The target is Segregation/condensation protein A from Eubacteriales.

Target sequence: MDYFKINKYSSIEENILYISKNIIELLKGSEKEFGKIVELYEKKFFTEMSVNIETSIYLAILFLFGIGKIDIENKKIKLVVE

Starting antibody Fv, numbered sequentially along each chain: VH: QVQLVQSGAEVKKPGASVKVSCKASGYTFTRALIHWVRQAPGQGLEWMGYIRVYDGKTNYHQNFKDRVTMTRDTSISTAYMELSRLRSDDTAVYYCARTLFTLFGIEYPDPWGQGTTVTVSS VL: DIVMSQSPSSLSASVGDRVTITCKSSQSDRFELVNGRLLAWYQQKPGKSPKLLIYWVSNRYSGVPDRFSGSGSGTDFTLTISSLQPEDFATYYCQQGGFRLTFGQGTKLEIK

A model of the two together, with the target as the first chain:
């Protein structure tokens, strides 16, 4: 599993839930494109950028979208306000 | 046992509308996207759009956005696709397919409905 | 949107042959490149709905024989059937995307 080559992570499930929480924090205040989310994530959470972490951010966005916590419009990712 | 069961075949005239249903069973209907994909005779798969079941949010391919309406009724676990102003080149098999989101983040349409043949003849 | 180019569009082969089908996605922004890692392969027989063979580039779906394998990275992806069986003659499609789905145009695999 490519994910296990990253020495900072223990399991993909724990990382997806953790990453989802952090993405929600990054989206408070404004919608953002994916590239900006990746950039801010790396800076705020002191994470080395790798193919696995960027893929995990994308998967977390898909998870959040599937459960209705975010919307994606015109390549902008934003929180669903309820 | 996860299943998508679609309504039966339709024969329509040009200018009419068709509404195809897709009934889901065997999973929590509200945590999925339902995609609609069509296939004209001898042709490939053409994605038409999706509906996010939770809130009814839709996203349509630009080729269909003026003529397609996707809806759902969560009380009977059923998604619908309506295509208006039918033309002869709308003759195709119309499929529904589910995308399920998990903590593993795997995205693939599975399962697919059995397909609904729509014939538009003048 | 991503454009998927699948090749060949058709091929003829014999039982026992090794077959390779390729799928290339258009290169686009970072979002689309990561989205491409959600690449799937489907098998479709006449009159039937598509059936999932491979998901996440290389993972076989439940019940799929191990003669089917997927590989690839970046924008280039491959489905390999290591030893064709009579039931494998069908049309094969690649598919990318978690939200908007993009399909290759299909590869028809026929008996030689």
């Amino acid at each position: 599993m490519d994910y296990f080559k990253i020495n900072k992570y223990s399991s993909i499930e724990e990382n997806i839930l953790y990453i989802s929480k952090n993405i929600i924090e990054l989206l408070k205040g404004s919608e953002k494109e994916f590239g900006k989310i990746v950039e801010l994530y790396e800076k705020k959470f002191f994470t080395e950028m790798s193919v696995n972490i960027e893929t995990s951010i994308y998967l977390a966005i898909l998870f959040l979208f599937g459960i209705g916590k975010i919307d994606i419009e015109n390549k902008k990712i934003k929180l669903v306000v309820e | 046992q996860v299943q998508l069961v679609q309504s039966g075949a339709e024969v329509k005239k040009p200018g009419a509308s068709v509404k195809v249903s897709c009934k889901a069973s065997g999973y929590t209907f509200t945590r999925a996207l339902i995609h609609w994909v069509r296939q004209a005779p001898g042709q490939g798969l053409e994605w038409m759009g999706y509906i996010r079941v939770y809130d009814g949010k839709t996203n349509y391919h630009q080729n269909f956005k003026d003529r397609v309406t996707m809806t759902r009724d969560t009380s009977i676990s059923t998604a619908y696709m309506e295509l208006s102003r039918l033309r002869s080149d709308d003759t195709a098999v119309y499929y529904c397919a589910r995308t399920l989101f998990t903590l593993f983040g795997i995205e693939y349409p599975d399962p697919w409905g059995q397909g609904t043949t729509v014939t538009v003849s003048s | 949107d991503i454009v998927m180019s699948q090749s060949p569009s058709s091929l003829s082969a014999s039982v026992g042959d090794r077959v390779t089908i390729t799928c290339k996605s258009s290169q686009s922004d970072r979002f689309e490149l990561v989205n491409g890692r959600l690449l799937a392969w489907y098998q479709q027989k006449p009159g039937k709905s598509p059936k999932l063979l491979i998901y996440w580039v290389s993972n076989r779906y439940s019940g799929v024989p191990d003669r089917f394998s997927g590989s690839g990275s970046g924008t280039d992806f491959t489905l390999t059937i290591s030893s064709l069986q009579p039931e494998d003659f069908a049309t094969y499609y690649c598919q990318q995307g978690g939200f908007r789905l993009t399909f290759g145009q299909g590869t028809k695999l026929e008996i030689k």

All structures and binding outcomes here are predictions from a computer model of the interface, not measurements.

The first mutant combines heavy-chain Y50H and R52F and is computed to be strongly unfavorable. In the starting design, both CDR-H2 residues lie against target Phe65, and Arg52 also forms a salt bridge with target Asp71 and hydrogen bonds to the backbone of Phe65 and Ile70. Phenylalanine cannot supply these polar interactions, a plausible cause, although the mutant has no reliable modelled structure and the two mutations are not separated. The starting sequence remains the working design.

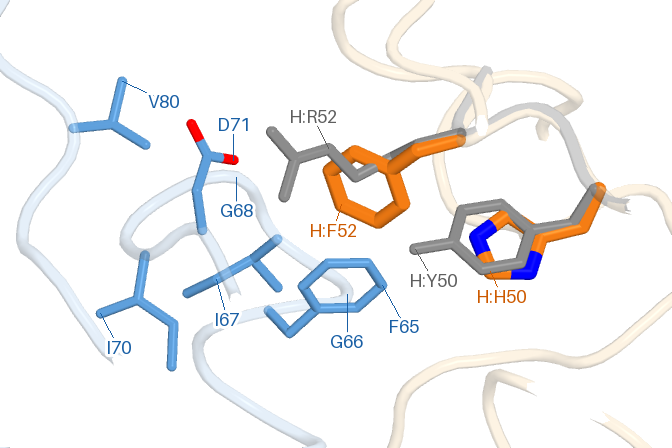
Heavy-chain Y50H and R52F overlaid on the working design's pose near target Phe65, Ile70 and Asp71, with old side chains gray, new ones orange and target residues blue. Only one of the repeated predictions is pictured each time, with dashes for its possible hydrogen bonds; the discussion ignores those that don't recur across predictions.

Light-chain G98D, in CDR-L3, is expected to make little difference and is not kept. Glycine only grazes target Tyr58 and Leu62, whereas aspartate rests against both and hydrogen-bonds to Tyr58. Losses elsewhere may cancel this gain: light-chain Asn35 gives up its own hydrogen bond to that tyrosine, and light-chain Asp29 its salt bridge with target Lys75.

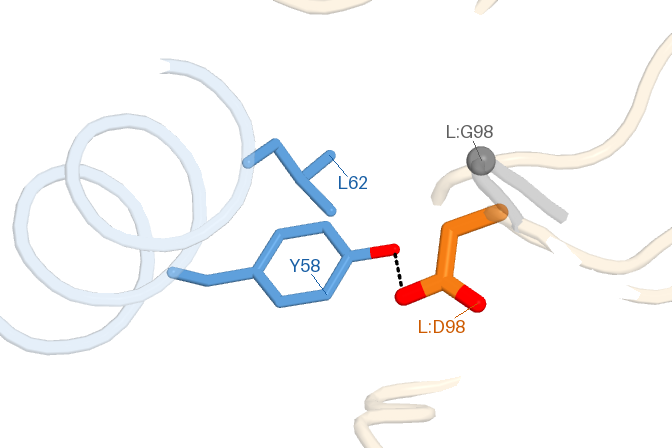
Light-chain G98D beside target Tyr58 and Leu62.

Heavy-chain L103M is computed to be neutral. The CDR-H3 leucine contacts target Leu17 and Phe63, while the more flexible methionine lies against target Glu13, and heavy-chain Tyr54 picks up target Ile67. One set of contacts appears to replace another of similar worth, and leucine stays.

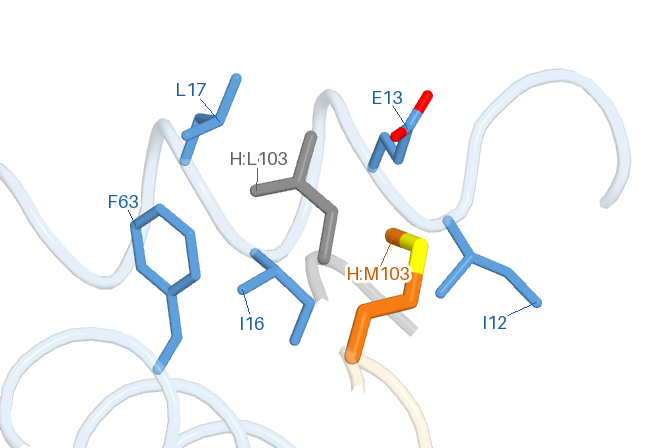
Heavy-chain L103M among target Glu13, Leu17 and Phe63.

In CDR-L1, light-chain V34M is expected neither to help nor to hurt. Both hydrophobic side chains sit against target Phe34 and Tyr58, with methionine trading target Glu54 for Thr55, and several heavy-chain contacts shift as well. Valine seems large enough to reach the two aromatic rings, and it is retained.

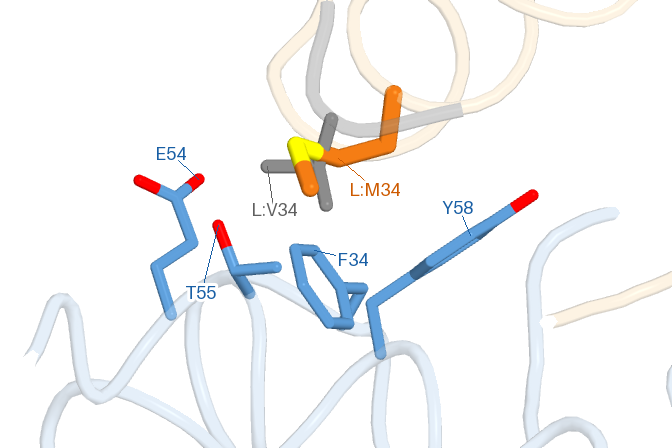
Light-chain V34M with target Phe34, Glu54, Thr55 and Tyr58.

The single heavy-chain mutation R52Y is expected to hurt and is set aside. The mutant cannot be placed on the target with confidence, so the explanation rests on the original contacts. Tyrosine could cover target Phe65, but it has no positive charge for Asp71, and its one hydroxyl is probably a poor substitute for arginine's several hydrogen-bond donors.

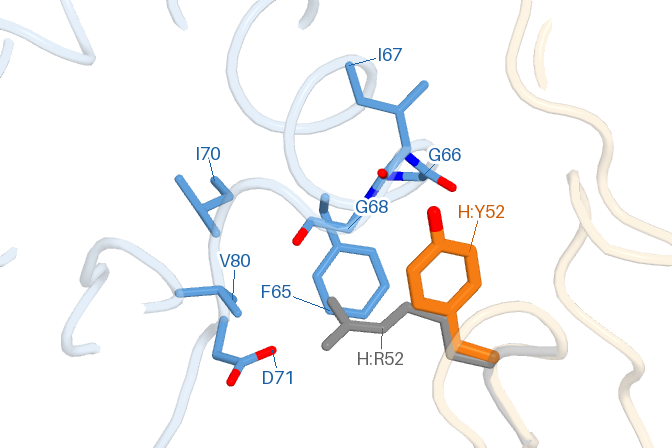
Heavy-chain R52Y overlaid on the working design's pose near target Phe65, Ile70 and Asp71.

Pairing heavy-chain K57N with light-chain D29E is computed to be unfavorable, and neither is adopted. In the working design, heavy-chain Lys57 in CDR-H2 touches target Asp71 and forms a salt bridge with Glu73, while light-chain Asp29 in CDR-L1 pairs with target Lys75. Asparagine removes a charge suited to an acidic patch, and glutamate extends the carboxylate by one carbon. Either could be responsible, and no dependable structure shows the new contacts.

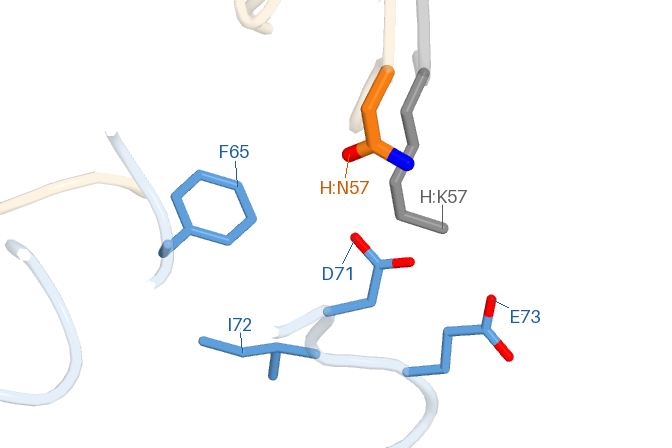
Heavy-chain K57N near target Asp71 and Glu73.

Light-chain R30K and F31Y together are expected to hurt, so the working design is unchanged. In CDR-L1, Arg30 lies along target Phe34 and Val38 and forms a salt bridge with Glu54, while its neighbor Phe31 meets target Phe34 and Tyr58. The mutations preserve charge and aromaticity, which suggests that finer details of shape or polarity matter, though the mutant's placement is too uncertain to show which.

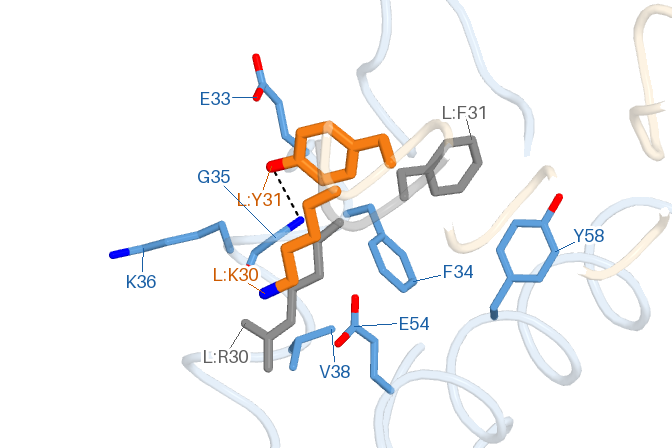
Light-chain R30K and F31Y with target Phe34, Val38, Glu54 and Tyr58.

A mutant carrying heavy-chain R52E and light-chain R30L is computed to be highly unfavorable and is dropped. Each mutation removes an arginine that pairs with a target carboxylate, Asp71 and Glu54 respectively. No trustworthy pose emerges, but glutamate would presumably repel Asp71, and leucine could preserve only the nonpolar part of the light-chain contact. Their separate shares are unknown.

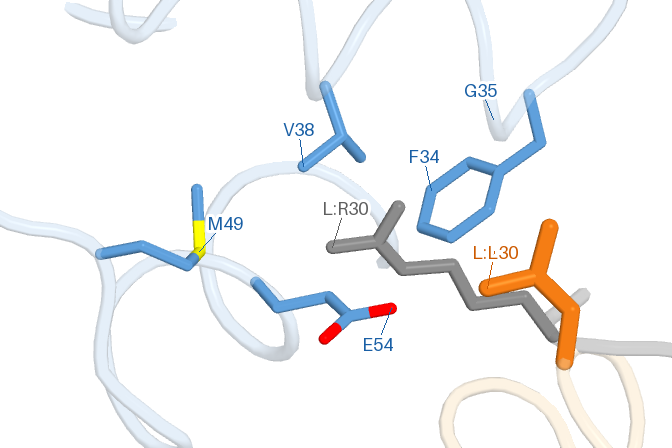
Light-chain R30L overlaid on the working design's pose near target Phe34, Val38 and Glu54.

Heavy-chain R52M with light-chain R37I is expected to hurt severely and is not carried forward. Light-chain Arg37, in CDR-L1, hydrogen-bonds to target Thr55 and the backbone of Val51, much as heavy-chain Arg52 engages the target backbone at its own site. Neither hydrophobic replacement can donate such bonds. This is a likely explanation for the pair, although the mutant's contacts remain unresolved.

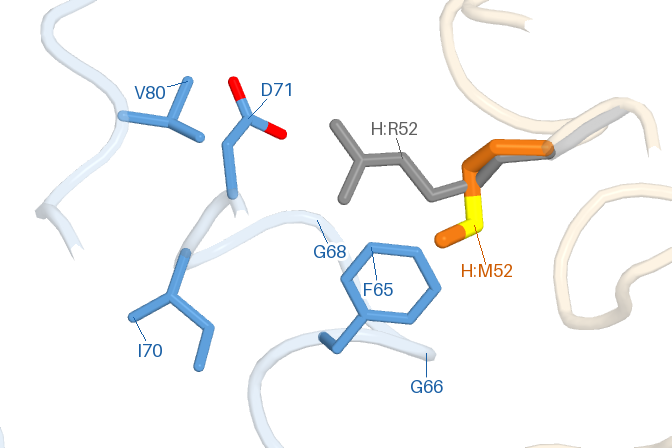
Heavy-chain R52M overlaid on the working design's pose near target Phe65, Ile70 and Asp71.

Heavy-chain E107Y is computed to be strongly favorable, and this mutant becomes the working design. The CDR-H3 glutamate has no consistent contact with the target, whereas tyrosine settles onto target Leu59 and Leu62. An aromatic ring probably suits this hydrophobic helix face much better than a carboxylate, which is costly to bury. Other contacts appear too: heavy-chain Leu103 reaches target Ile16, light-chain Leu38 reaches target Leu59, and light-chain Arg37 forms a salt bridge with target Glu54.

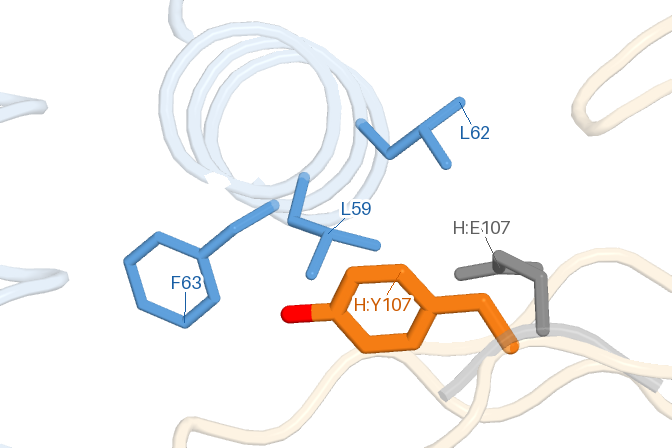
Heavy-chain E107Y beside target Leu59, Leu62 and Phe63.

Adding heavy-chain Y54V and light-chain F99L is expected to help, and both enter the working design. In CDR-H2, tyrosine rests on target Gly68, while valine only skims the stretch from Gly66 to Gly68. In CDR-L3, leucine keeps phenylalanine's contacts with target Leu62 and Phe65 but loses Ile72. The contacts do not explain the gain; smaller side chains may fit more easily, but neither mutation is tested alone.

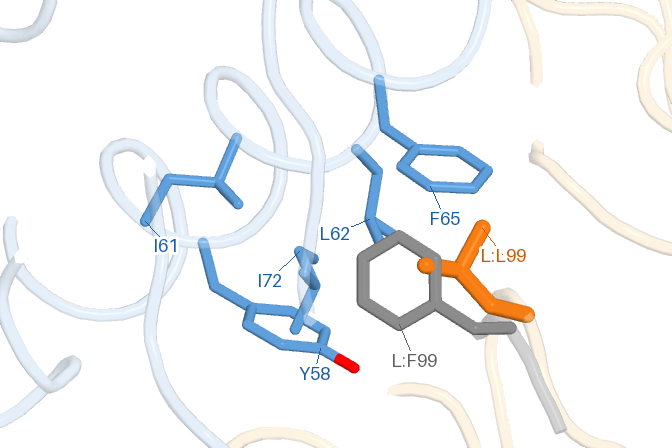
Light-chain F99L among target Leu62, Phe65 and Ile72.

Essentially no change is computed for light-chain F31Y with E32W, and the pair is not kept. Tyrosine preserves phenylalanine's contacts with target Phe34 and Tyr58. Tryptophan forfeits the glutamate's salt bridge with target Lys75 and finds no lasting partner, and light-chain Arg37 loses its bridge to target Glu54. Those two bridges therefore look dispensable here. The tolerance of F31Y also points to light-chain R30K in the earlier pairing, although the backgrounds differ.

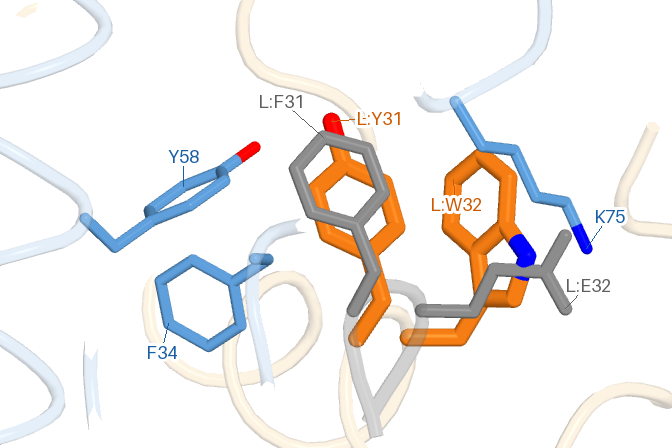
Light-chain F31Y and E32W with target Phe34, Tyr58 and Lys75.

Heavy-chain R31M, in CDR-H1, is expected to have little effect. Arginine brushes target Ile67, and methionine makes fuller contact with it. Although the two nonpolar side chains are chemically matched, the added contact appears too minor to matter, and arginine remains.

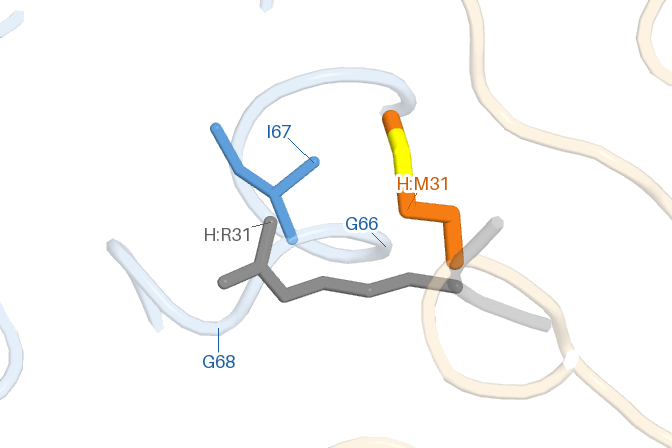
Heavy-chain R31M near target Gly66, Ile67 and Gly68.

The combination of heavy-chain L103E and light-chain N35A is computed to be favorable and joins the working design. In CDR-H3, leucine contacts target Ile16, Leu17 and Phe63; glutamate keeps only Leu17, while heavy-chain Tyr107 now reaches Phe63. In CDR-L1, alanine stays against target Tyr58 without asparagine's hydrogen bond, and light-chain Glu32 loses its salt bridge with target Lys75. Better seating of Tyr107 might outweigh these losses, but the contacts give no clear explanation and neither mutation can be credited alone.

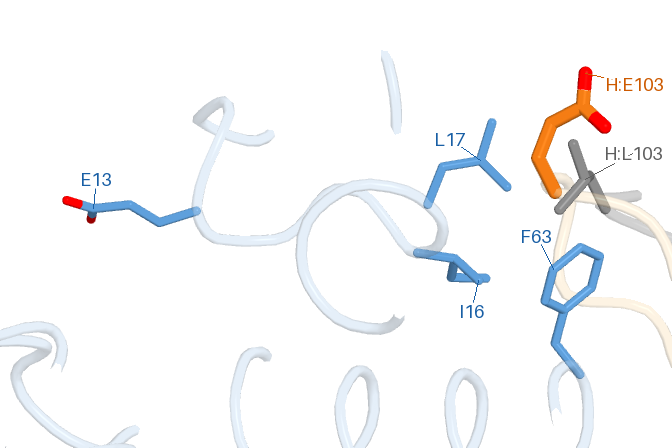
Heavy-chain L103E among target Glu13, Ile16, Leu17 and Phe63.

With light-chain A35I and W56S, binding is expected to stay about the same, and neither is retained. Isoleucine touches target Tyr58 as alanine does. In CDR-L2, serine loses tryptophan's contacts with target Tyr3, Ile6 and Leu59, and elsewhere light-chain Arg30 parts from target Phe34. Either the tryptophan contributes little despite its size, or the larger isoleucine compensates for its removal.

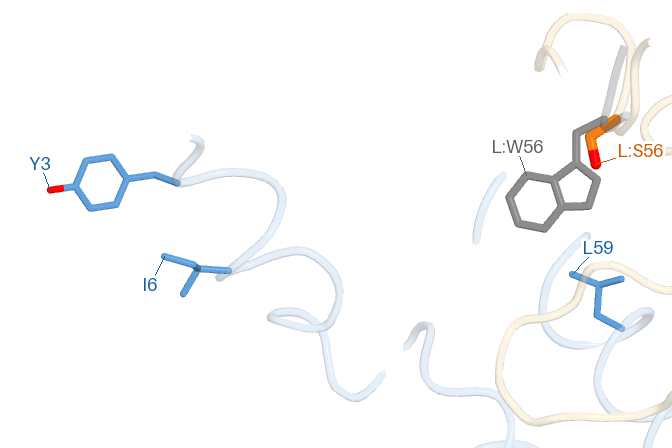
Light-chain W56S beside target Tyr3, Ile6 and Leu59.

The best design overall carries heavy-chain Y54V, L103E and E107Y with light-chain N35A and F99L. It is computed to be far more favorable than the start, and its interface is modelled with confidence.

Final sequence: VH: QVQLVQSGAEVKKPGASVKVSCKASGYTFTRALIHWVRQAPGQGLEWMGYIRVVDGKTNYHQNFKDRVTMTRDTSISTAYMELSRLRSDDTAVYYCARTLFTEFGIYYPDPWGQGTTVTVSS VL: DIVMSQSPSSLSASVGDRVTITCKSSQSDRFELVAGRLLAWYQQKPGKSPKLLIYWVSNRYSGVPDRFSGSGSGTDFTLTISSLQPEDFATYYCQQGGLRLTFGQGTKLEIK

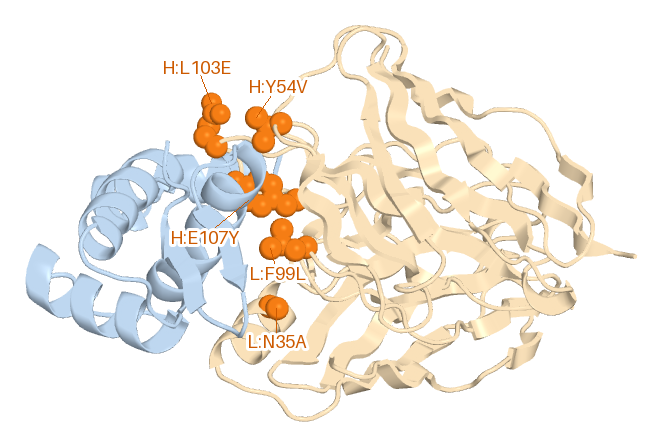
The whole final complex, with the target pale blue, the binder pale orange and side chains that differ from the start as orange spheres.

The predictions favor a binder that covers the target's hydrophobic helix from Tyr58 to Phe65 and makes polar contacts on either side. The clearest preferences are on the heavy chain: tyrosine at position 107, against target Leu59, Leu62 and Phe63, and arginine at position 52, engaging target Asp71 and the nearby backbone. Heavy-chain Leu33, Tyr50 and Phe101 and light-chain Phe31, Val34, Leu38 and Leu99 supply further aromatic and aliphatic cover. Evidence from paired mutations also supports keeping light-chain Arg30 and Arg37 near target Glu54 and Thr55, heavy-chain Lys57 near target Asp71, and light-chain Asp29 near target Lys75.

The main change to avoid is replacing heavy-chain Arg52, since every mutant lacking it is predicted to bind less well. Extra bulk or contact is not sufficient in itself: light-chain G98D and V34M and heavy-chain R31M bring no computed gain, whereas the pairs that install heavy-chain Val54 with light-chain Leu99, and heavy-chain Glu103 with light-chain Ala35, are favored despite giving up contacts.